Researcher: The target is a bacterial SH3 domain protein from Kurthia: MKKILSMVFVLMLVSSVWSTQASAASYDRAKTAKTVKVYVKAGTSYKVAYTVPKGKAVKVIGGVDVGSDQYYWPIADQFGFYKITYKNKKGYVAQGNLNFTSAYSWVPGVKAKAKKYAKSYADNDPYRFVKSKKYGKDGYYSIEHKWNGTWYTIGRVNCKTGAIHG

The starting minibinder is: MAKKRAYTKKELEVLDAFNALAKKNPDASPEELKEKLLGIIAALPKEQREQIGPSPFFSIDSAVEQIEEKRA

Predicted structure:
């Protein structure tokens, strides 16, 4: 009993810790994919507060959509920024600069925004979100609608920043 | 608050033909795919070609990118 309870208790504690960290990881954790500039506000025109060397762990505490008015590719880092904490300092890192622990985990509210977009552009057609193989490391899903038996892309959404574009 | 359409019906018909062609040519490069799509559009009657235009959702580049994403 103690050994089984100890294993179950450790698994439950680890699951509880992992569930707590998975709840915190809905905002995710990441490592910097390169040496990155961390901006004071979401935009490359704002002041750089500090830099982070390649390979450093950061907390991802949010995301910002800053310019999703283009309807087609390529994906550009100016479309969104990740809000991070590094050594208790906050700031903003452009898309394309982080390797996420849980790249496809939705920041709260972003999936609802993406559903509203999909309903607006799919008309009465079925729609879906498909994990992007090519851009998934940045947190992208493709938004697709089905027509005549085939799924067509009607946009792409960054599940962290809420950026939606073509 | 009117609903928008991502594509016209003619654009969807062109995309459908293009996707079928891309499936038959799995080794086609992005440049070859672009040329094939332009060929499909060029084969349309003039009035129909005028229904295929650069739009926020339809372009040669975006149609080819969709194929590349499916292949990746």
């Amino acid at each position: 009993m103690k050994k089984i309870l100890s294993m179950v208790f450790v698994l439950m504690l680890v699951s509880s810790v992992w569930s707590t960290q998975a709840s915190a990881a809905s905002y995710d954790r990441a490592k910097t994919a390169k040496t990155v500039k961390v901006y004071v506000k979401a935009g490359t025109s704002y002041k750089v507060a500090y830099t982070v060397p390649k390979g450093k762990a950061v907390k991802v505490i949010g995301g910002v959509d800053v310019g999703s008015d283009q309807y087609y590719w390529p994906i550009a880092d100016q479309f969104g920024f990740y809000k991070i904490t590094y050594k208790n300092k906050k700031g903003y890192v452009a898309q394309g600069n982080l390797n996420f622990t849980s790249a496809y985990s939705w920041v709260p509210g972003v999936k609802a925004k993406a559903k509203k977009y999909a309903k607006s552009y799919a008309d009465n057609d079925p729609y879906r979100f498909v994990k992007s193989k090519k851009y998934g490391k940045d947190g992208y899903y493709s938004i697709e609608h089905k027509w005549n038996g085939t799924w067509y892309t009607i946009g792409r959404v960054n599940c962290k920043t809420g950026a939606i574009h073509g | 608050m009117a609903k928008k359409r991502a594509y016209t019906k003619k654009e969807l018909e062109v995309l459908d033909a293009f996707n079928a062609l891309a499936k038959k040519n799995p080794d086609a490069s992005p440049e070859e795919l672009k040329e094939k799509l332009l060929g499909i559009i060029a084969a349309l009657p003039k009035e129909q070609r005028e229904q295929i235009g650069p739009s926020p959702f339809f372009s040669i580049d975006s149609a080819v990118e969709q194929i590349e994403e499916k292949r990746a």

All structures and binding outcomes here are computed predictions, with nothing measured experimentally.

What happens in the first trial, with binder mutations Y7F, L12F, F57G and R71K?

Modeller: They are predicted to be harmful. Y7F removes the hydroxyl from a loop residue that hydrogen-bonds to the backbone of target T153, and F57G deletes a ring lying against target Y121 and I154. L12F enlarges an interface leucine, while binder R71 has no steady partner. The variant cannot be placed confidently, so its new contacts are unknown.

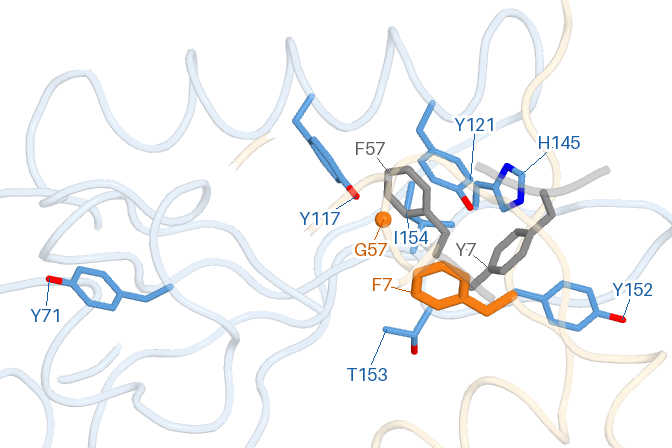
F57G and Y7F near target Y121, T153 and I154, with old side chains gray, new ones orange and target residues blue. Dashes in these pictures mark polar contacts in a single prediction; some don't hold up in repeat predictions, and the text doesn't count them.

Researcher: Back on the starting design, what about L12V and Q66N?

Modeller: This pair is also predicted to be harmful. Binder L12, in helix 1, nestles against target H145, W147 and Y152, and binder Q66, in helix 4, hydrogen-bonds to the backbone of target T153. Both replacements keep the chemistry but are shorter, so they may not reach.

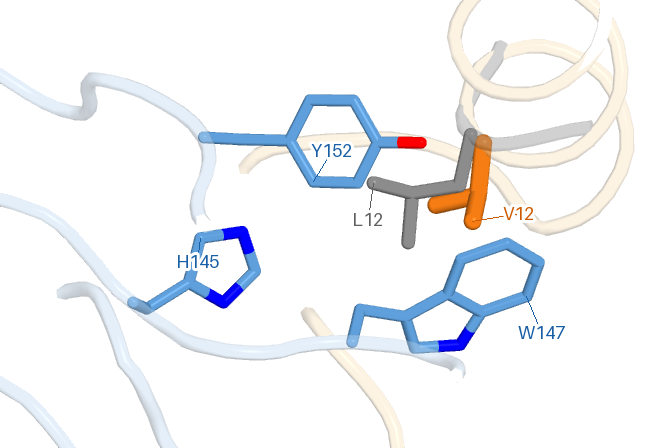
L12V overlaid on the earlier pose, beside target H145, W147 and Y152.

Researcher: And R5K, A6G, L12F and F57A?

Modeller: The predicted effect is harmful. Binder R5 forms a salt bridge with target D123, and lysine keeps that charge in a different shape. A6G and F57A both trim side chains touching target I154, plausibly leaving a hydrophobic patch uncovered.

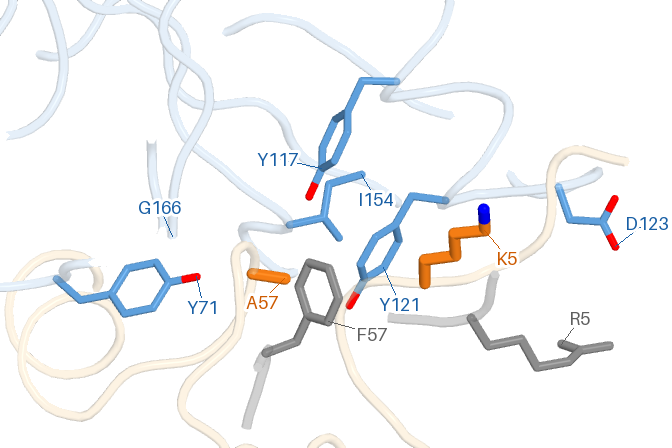
F57A and R5K with target Y121, D123 and I154.

Researcher: How do K3Q and R5A fare?

Modeller: They are predicted to be harmful. Both original loop residues lie against target D123. Neutral replacements cannot supply a salt bridge, which suggests that this acidic spot favors a positive partner.

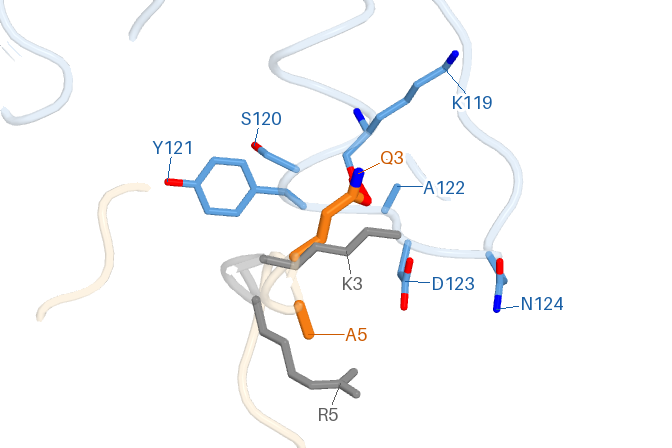
K3Q and R5A with target Y121, D123 and N124.

Researcher: What about just Y7F and F57G?

Modeller: These are predicted to be harmful even without the first trial's other mutations. The lost hydroxyl near target T153, the lost ring against target Y121 and I154, or a more flexible glycine loop could each be responsible.

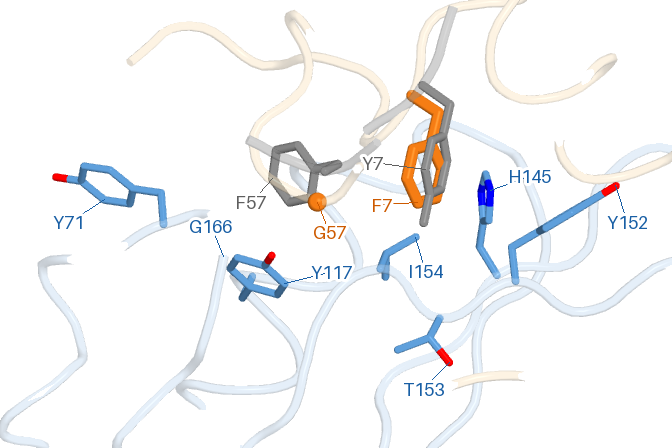
Y7F and F57G with target Y71, T153 and I154.

Researcher: What comes of K4T, N19T, E65D and A72L?

Modeller: This set is predicted to be very helpful and becomes the running best. In helix 4, the shorter D65 keeps the salt bridge to target K134 and the hydrogen bond to target Y135, while adding a bridge to target R156 and packing against that tyrosine. The binder's terminal L72 retains a backbone hydrogen bond to target K133 and now rests against target K133 and K134. Nearby, binder E68 gains a bridge to target K134, and binder E69 a hydrogen bond to target S132.

Binder T4 still touches target Y121, and binder T19 only grazes target Y152, as before. A closer fit between the acidic helix and a basic patch seems likely, though no single mutation can take the credit.

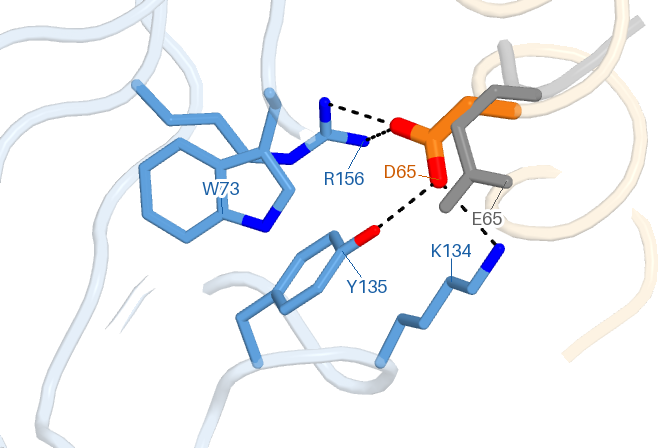
E65D with target W73, K134, Y135 and R156.

Researcher: With those four carried forward, what do F57K, S59M, Q66I and L72F do?

Modeller: They are predicted to be very harmful. F57K puts a charge where a ring meets target Y121, and Q66I removes the amide facing target T153. L72F may crowd target K133 and K134, whereas binder S59 has no regular contact to lose.

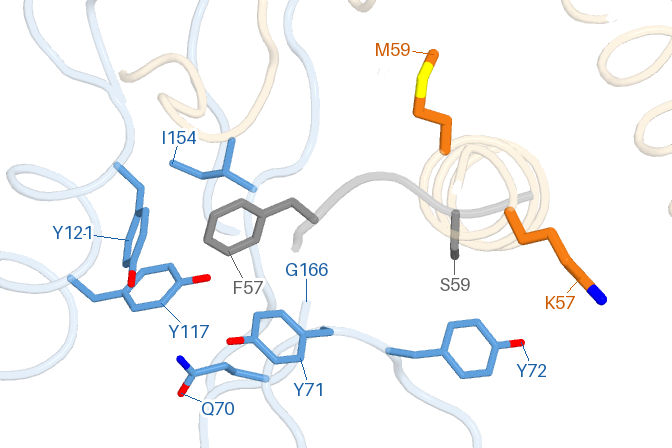
F57K and S59M overlaid on the earlier pose, near target Y71, Y121 and I154.

Researcher: And R5F, D61K, D65L and E69Q?

Modeller: The prediction is strongly harmful. Binder R5 loses the charge that pairs with target D123 and D125, while binder D65 and E69 lose the charges serving the patch at target K134 and R156. D61K adds a positive charge to the same helix. Lost electrostatic attraction is a reasonable explanation.

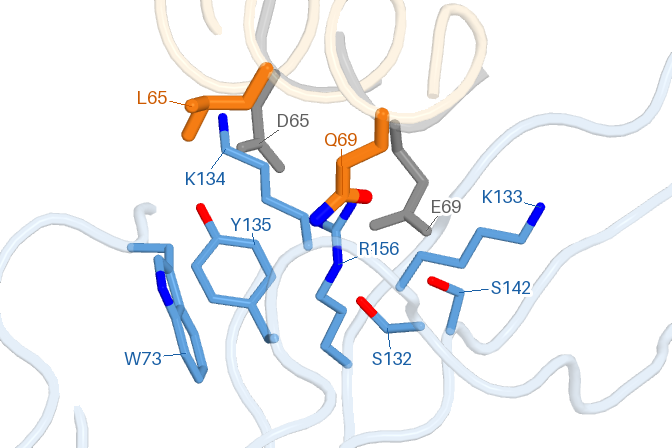
E69Q and D65L overlaid on the earlier pose, near target K134, Y135 and R156.

Researcher: What about A6F, L12R, T19S and K70R?

Modeller: Together they are predicted to be very harmful. Binder A6 sits against target Y121 and I154, bonding backbone to backbone with the former, so a ring may not fit. L12R brings charge into an aromatic patch. The other two changes are chemically milder, but their effects cannot be separated.

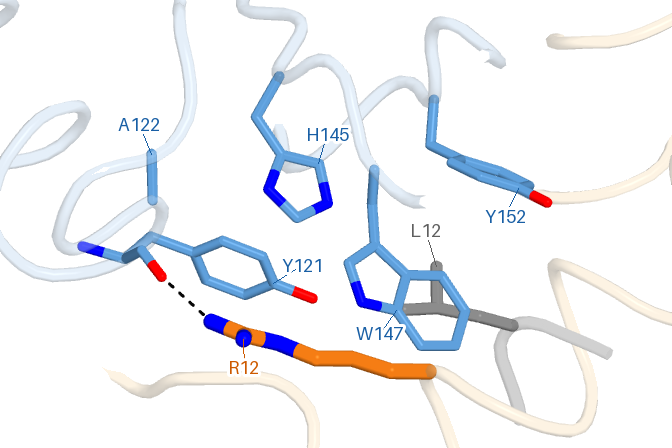
L12R with target H145, W147 and Y152.

Researcher: How does D65E with Q66R turn out?

Modeller: It is predicted to be very harmful. Restoring glutamate may undo the aspartate's added contacts with target R156 and Y135, while a long, charged arginine may fit poorly at target T153. With both changed, this does not isolate the value of binder D65.

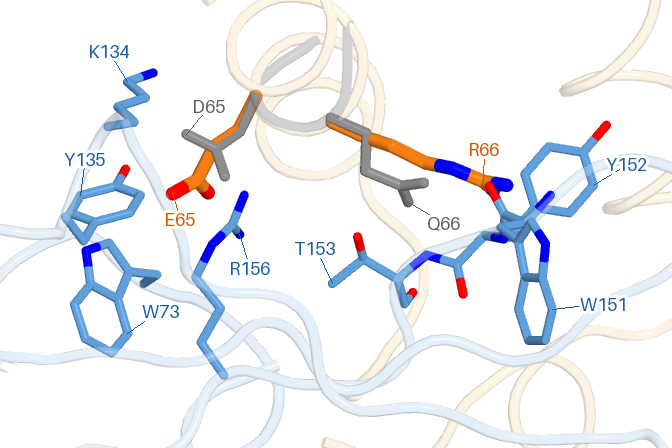
D65E and Q66R overlaid on the earlier pose, near target Y135, T153 and R156.

Researcher: What of R5K, L12F, E13G and D61N?

Modeller: These are predicted to be highly harmful. Lysine may not span target D123 and D125 as arginine does. Binder L12 and E13 both touch target W147, so extra bulk beside a helix-loosening glycine could disturb that fit.

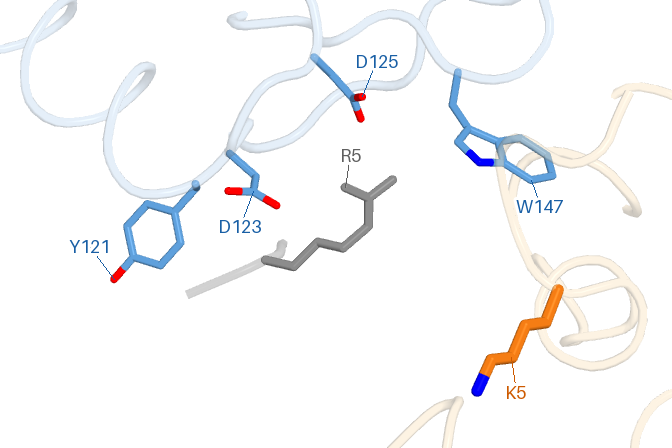
R5K overlaid on the earlier pose, beside target D123 and D125.

Researcher: And L15V with D61V?

Modeller: That pair is predicted to be very harmful. Binder L15 leans on target Y152, which valine may not reach. Binder D61 has no stable target contact, but both positions are helical, and beta-branched valine generally suits helices poorly.

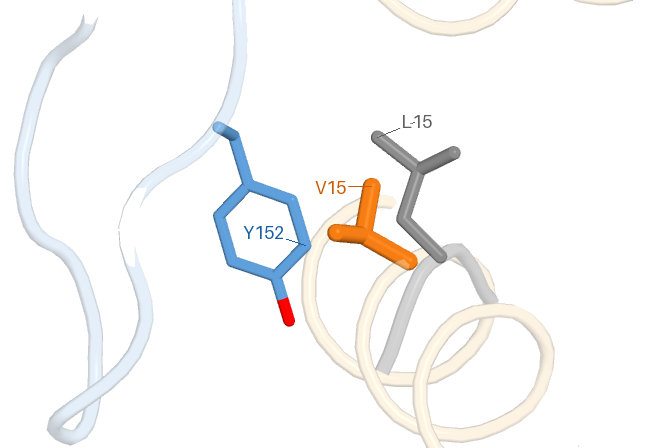
L15V overlaid on the earlier pose, beside target Y152.

Researcher: What do E69S and K70R give?

Modeller: A strongly harmful result is predicted. Binder E69 bridges to target R156 and hydrogen-bonds to target S132 and the backbone of target K133 and K134. Serine is neutral and probably too short for that network. K70R may also alter a hydrogen bond to the backbone of target W151.

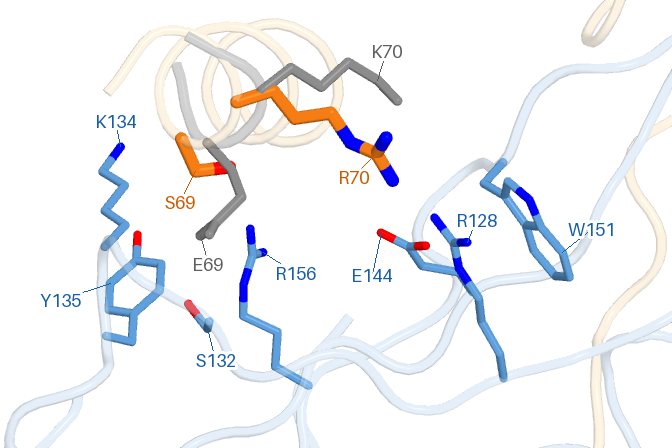
E69S and K70R overlaid on the earlier pose, near target S132, W151 and R156.

Researcher: How about R5T and Q66M?

Modeller: They are predicted to be very harmful. Threonine cannot form the salt bridges to target D123 and D125. Methionine is close to glutamine in size, but its side chain cannot donate a hydrogen bond to target T153.

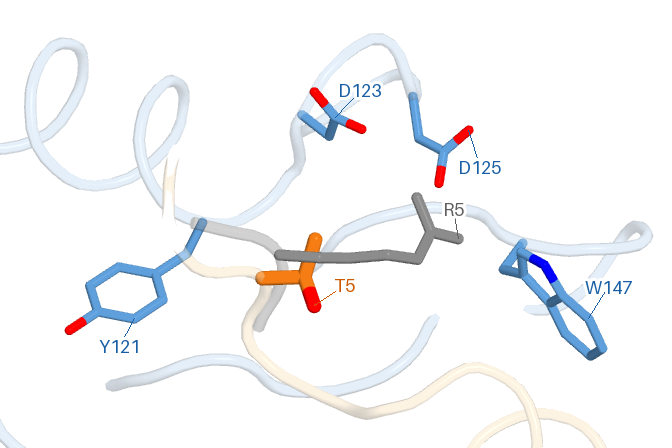
R5T with target D123 and D125.

Researcher: And P56V, D61W, E68Q and E69Y?

Modeller: This trial is predicted to be very harmful too. E68Q and E69Y remove the charges paired with target K134 and R156. Binder P56 only brushes target Y71 and binder D61 has no steady partner, although replacing them could change local shape.

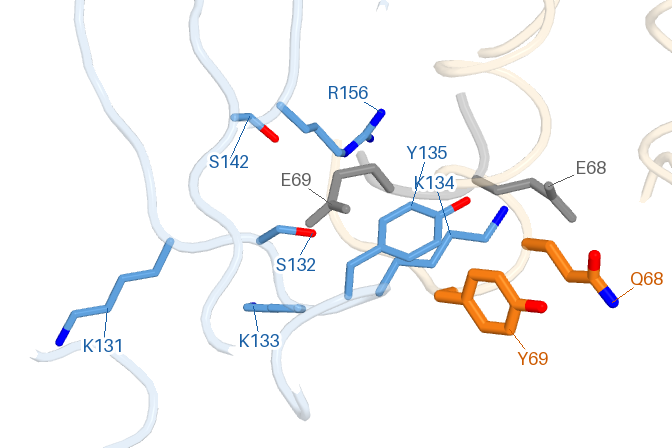
E69Y and E68Q overlaid on the earlier pose, near target S132, K134 and R156.

Researcher: What happens with R5V and L12R?

Modeller: They are predicted to be severely harmful. Positive charge disappears beside target D123 and D125 and appears where leucine meets target H145, W147 and Y152, probably a mismatch at both sites. As with the other harmful variants, no reliable placement shows the new contacts.

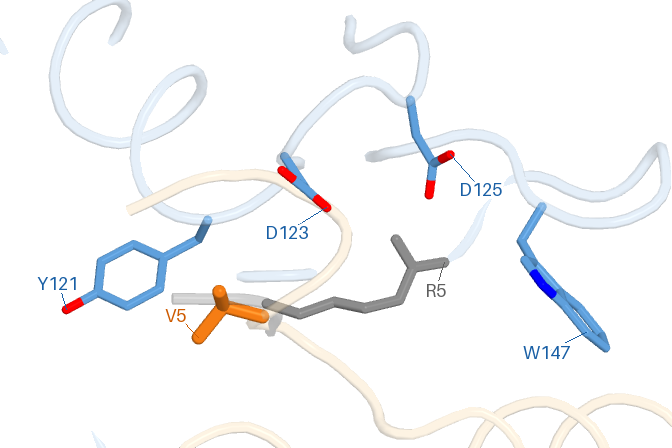
R5V overlaid on the earlier pose, beside target D123 and D125.

Researcher: What about D27N and L38E?

Modeller: They are predicted to be helpful and join the running best. Neither binder position, 27 in a loop or 38 in helix 2, steadily touches the target before or after. Binder Y7 gains packing against target T153, but the contacts do not explain how these mutations help.

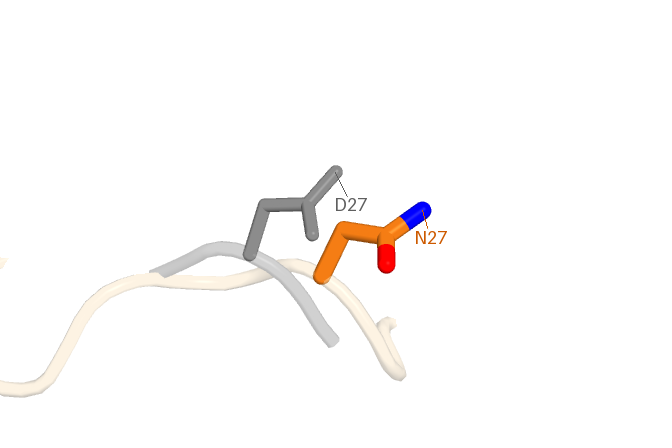
D27N, with no target residue close enough to be drawn.

Researcher: On that design, what do D61L and S62W do?

Modeller: They are predicted to be very harmful. Binder S62 rests against target W73, which binder D61 just skims. A tryptophan in place of the small serine may clash there, although the variant's placement is too uncertain to tell.

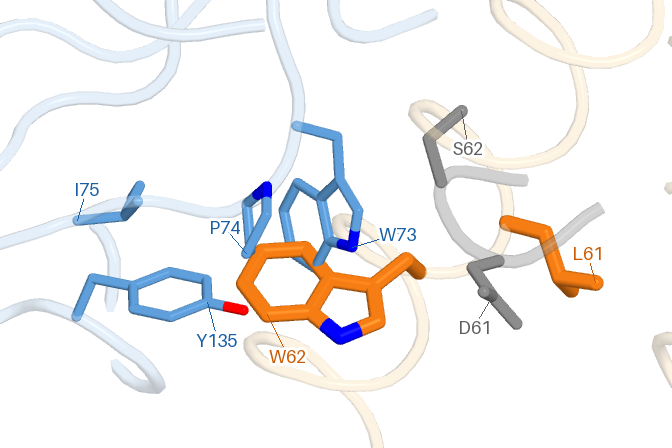
S62W and D61L overlaid on the earlier pose, near target W73 and Y135.

Researcher: Which design is best overall?

Modeller: The one carrying K4T, N19T, D27N, L38E, E65D and A72L. It is predicted to be far better than the start, with a confidently modelled interface: MAKTRAYTKKELEVLDAFTALAKKNPNASPEELKEKLEGIIAALPKEQREQIGPSPFFSIDSAVDQIEEKRL

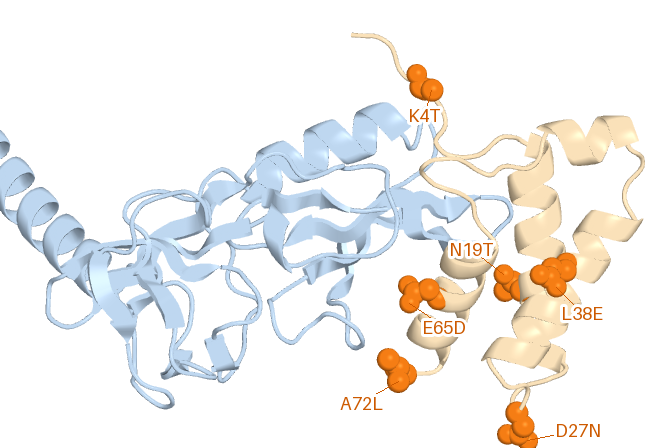
The whole final complex, with the target pale blue, the binder pale orange and side chains that differ from the start as orange spheres.

Researcher: What does this target want from a binder?

Modeller: The predictions favor an acidic helix 4, with binder D65, E68 and E69 facing the patch around target K134 and R156, and a leucine at 72 alongside. They also favor arginine at binder position 5 for target D123 and D125, followed by a small alanine and a tyrosine against target I154.

Binder leucines 12 and 15 cover the aromatic surface around target Y152, binder D16 hydrogen-bonds to target N148 and Y152, and the ring of binder F57 meets target Y71 and Y121. Binder Q66 and K70 supply hydrogen bonds to the target's strand backbone.

Because the mutations come in groups, each preference is an inference. The predictions argue against neutralizing the paired charges, removing the ring at binder position 57, resizing or charging the helix 1 leucines, replacing the glutamine at 66, and adding bulk at 6 or 62.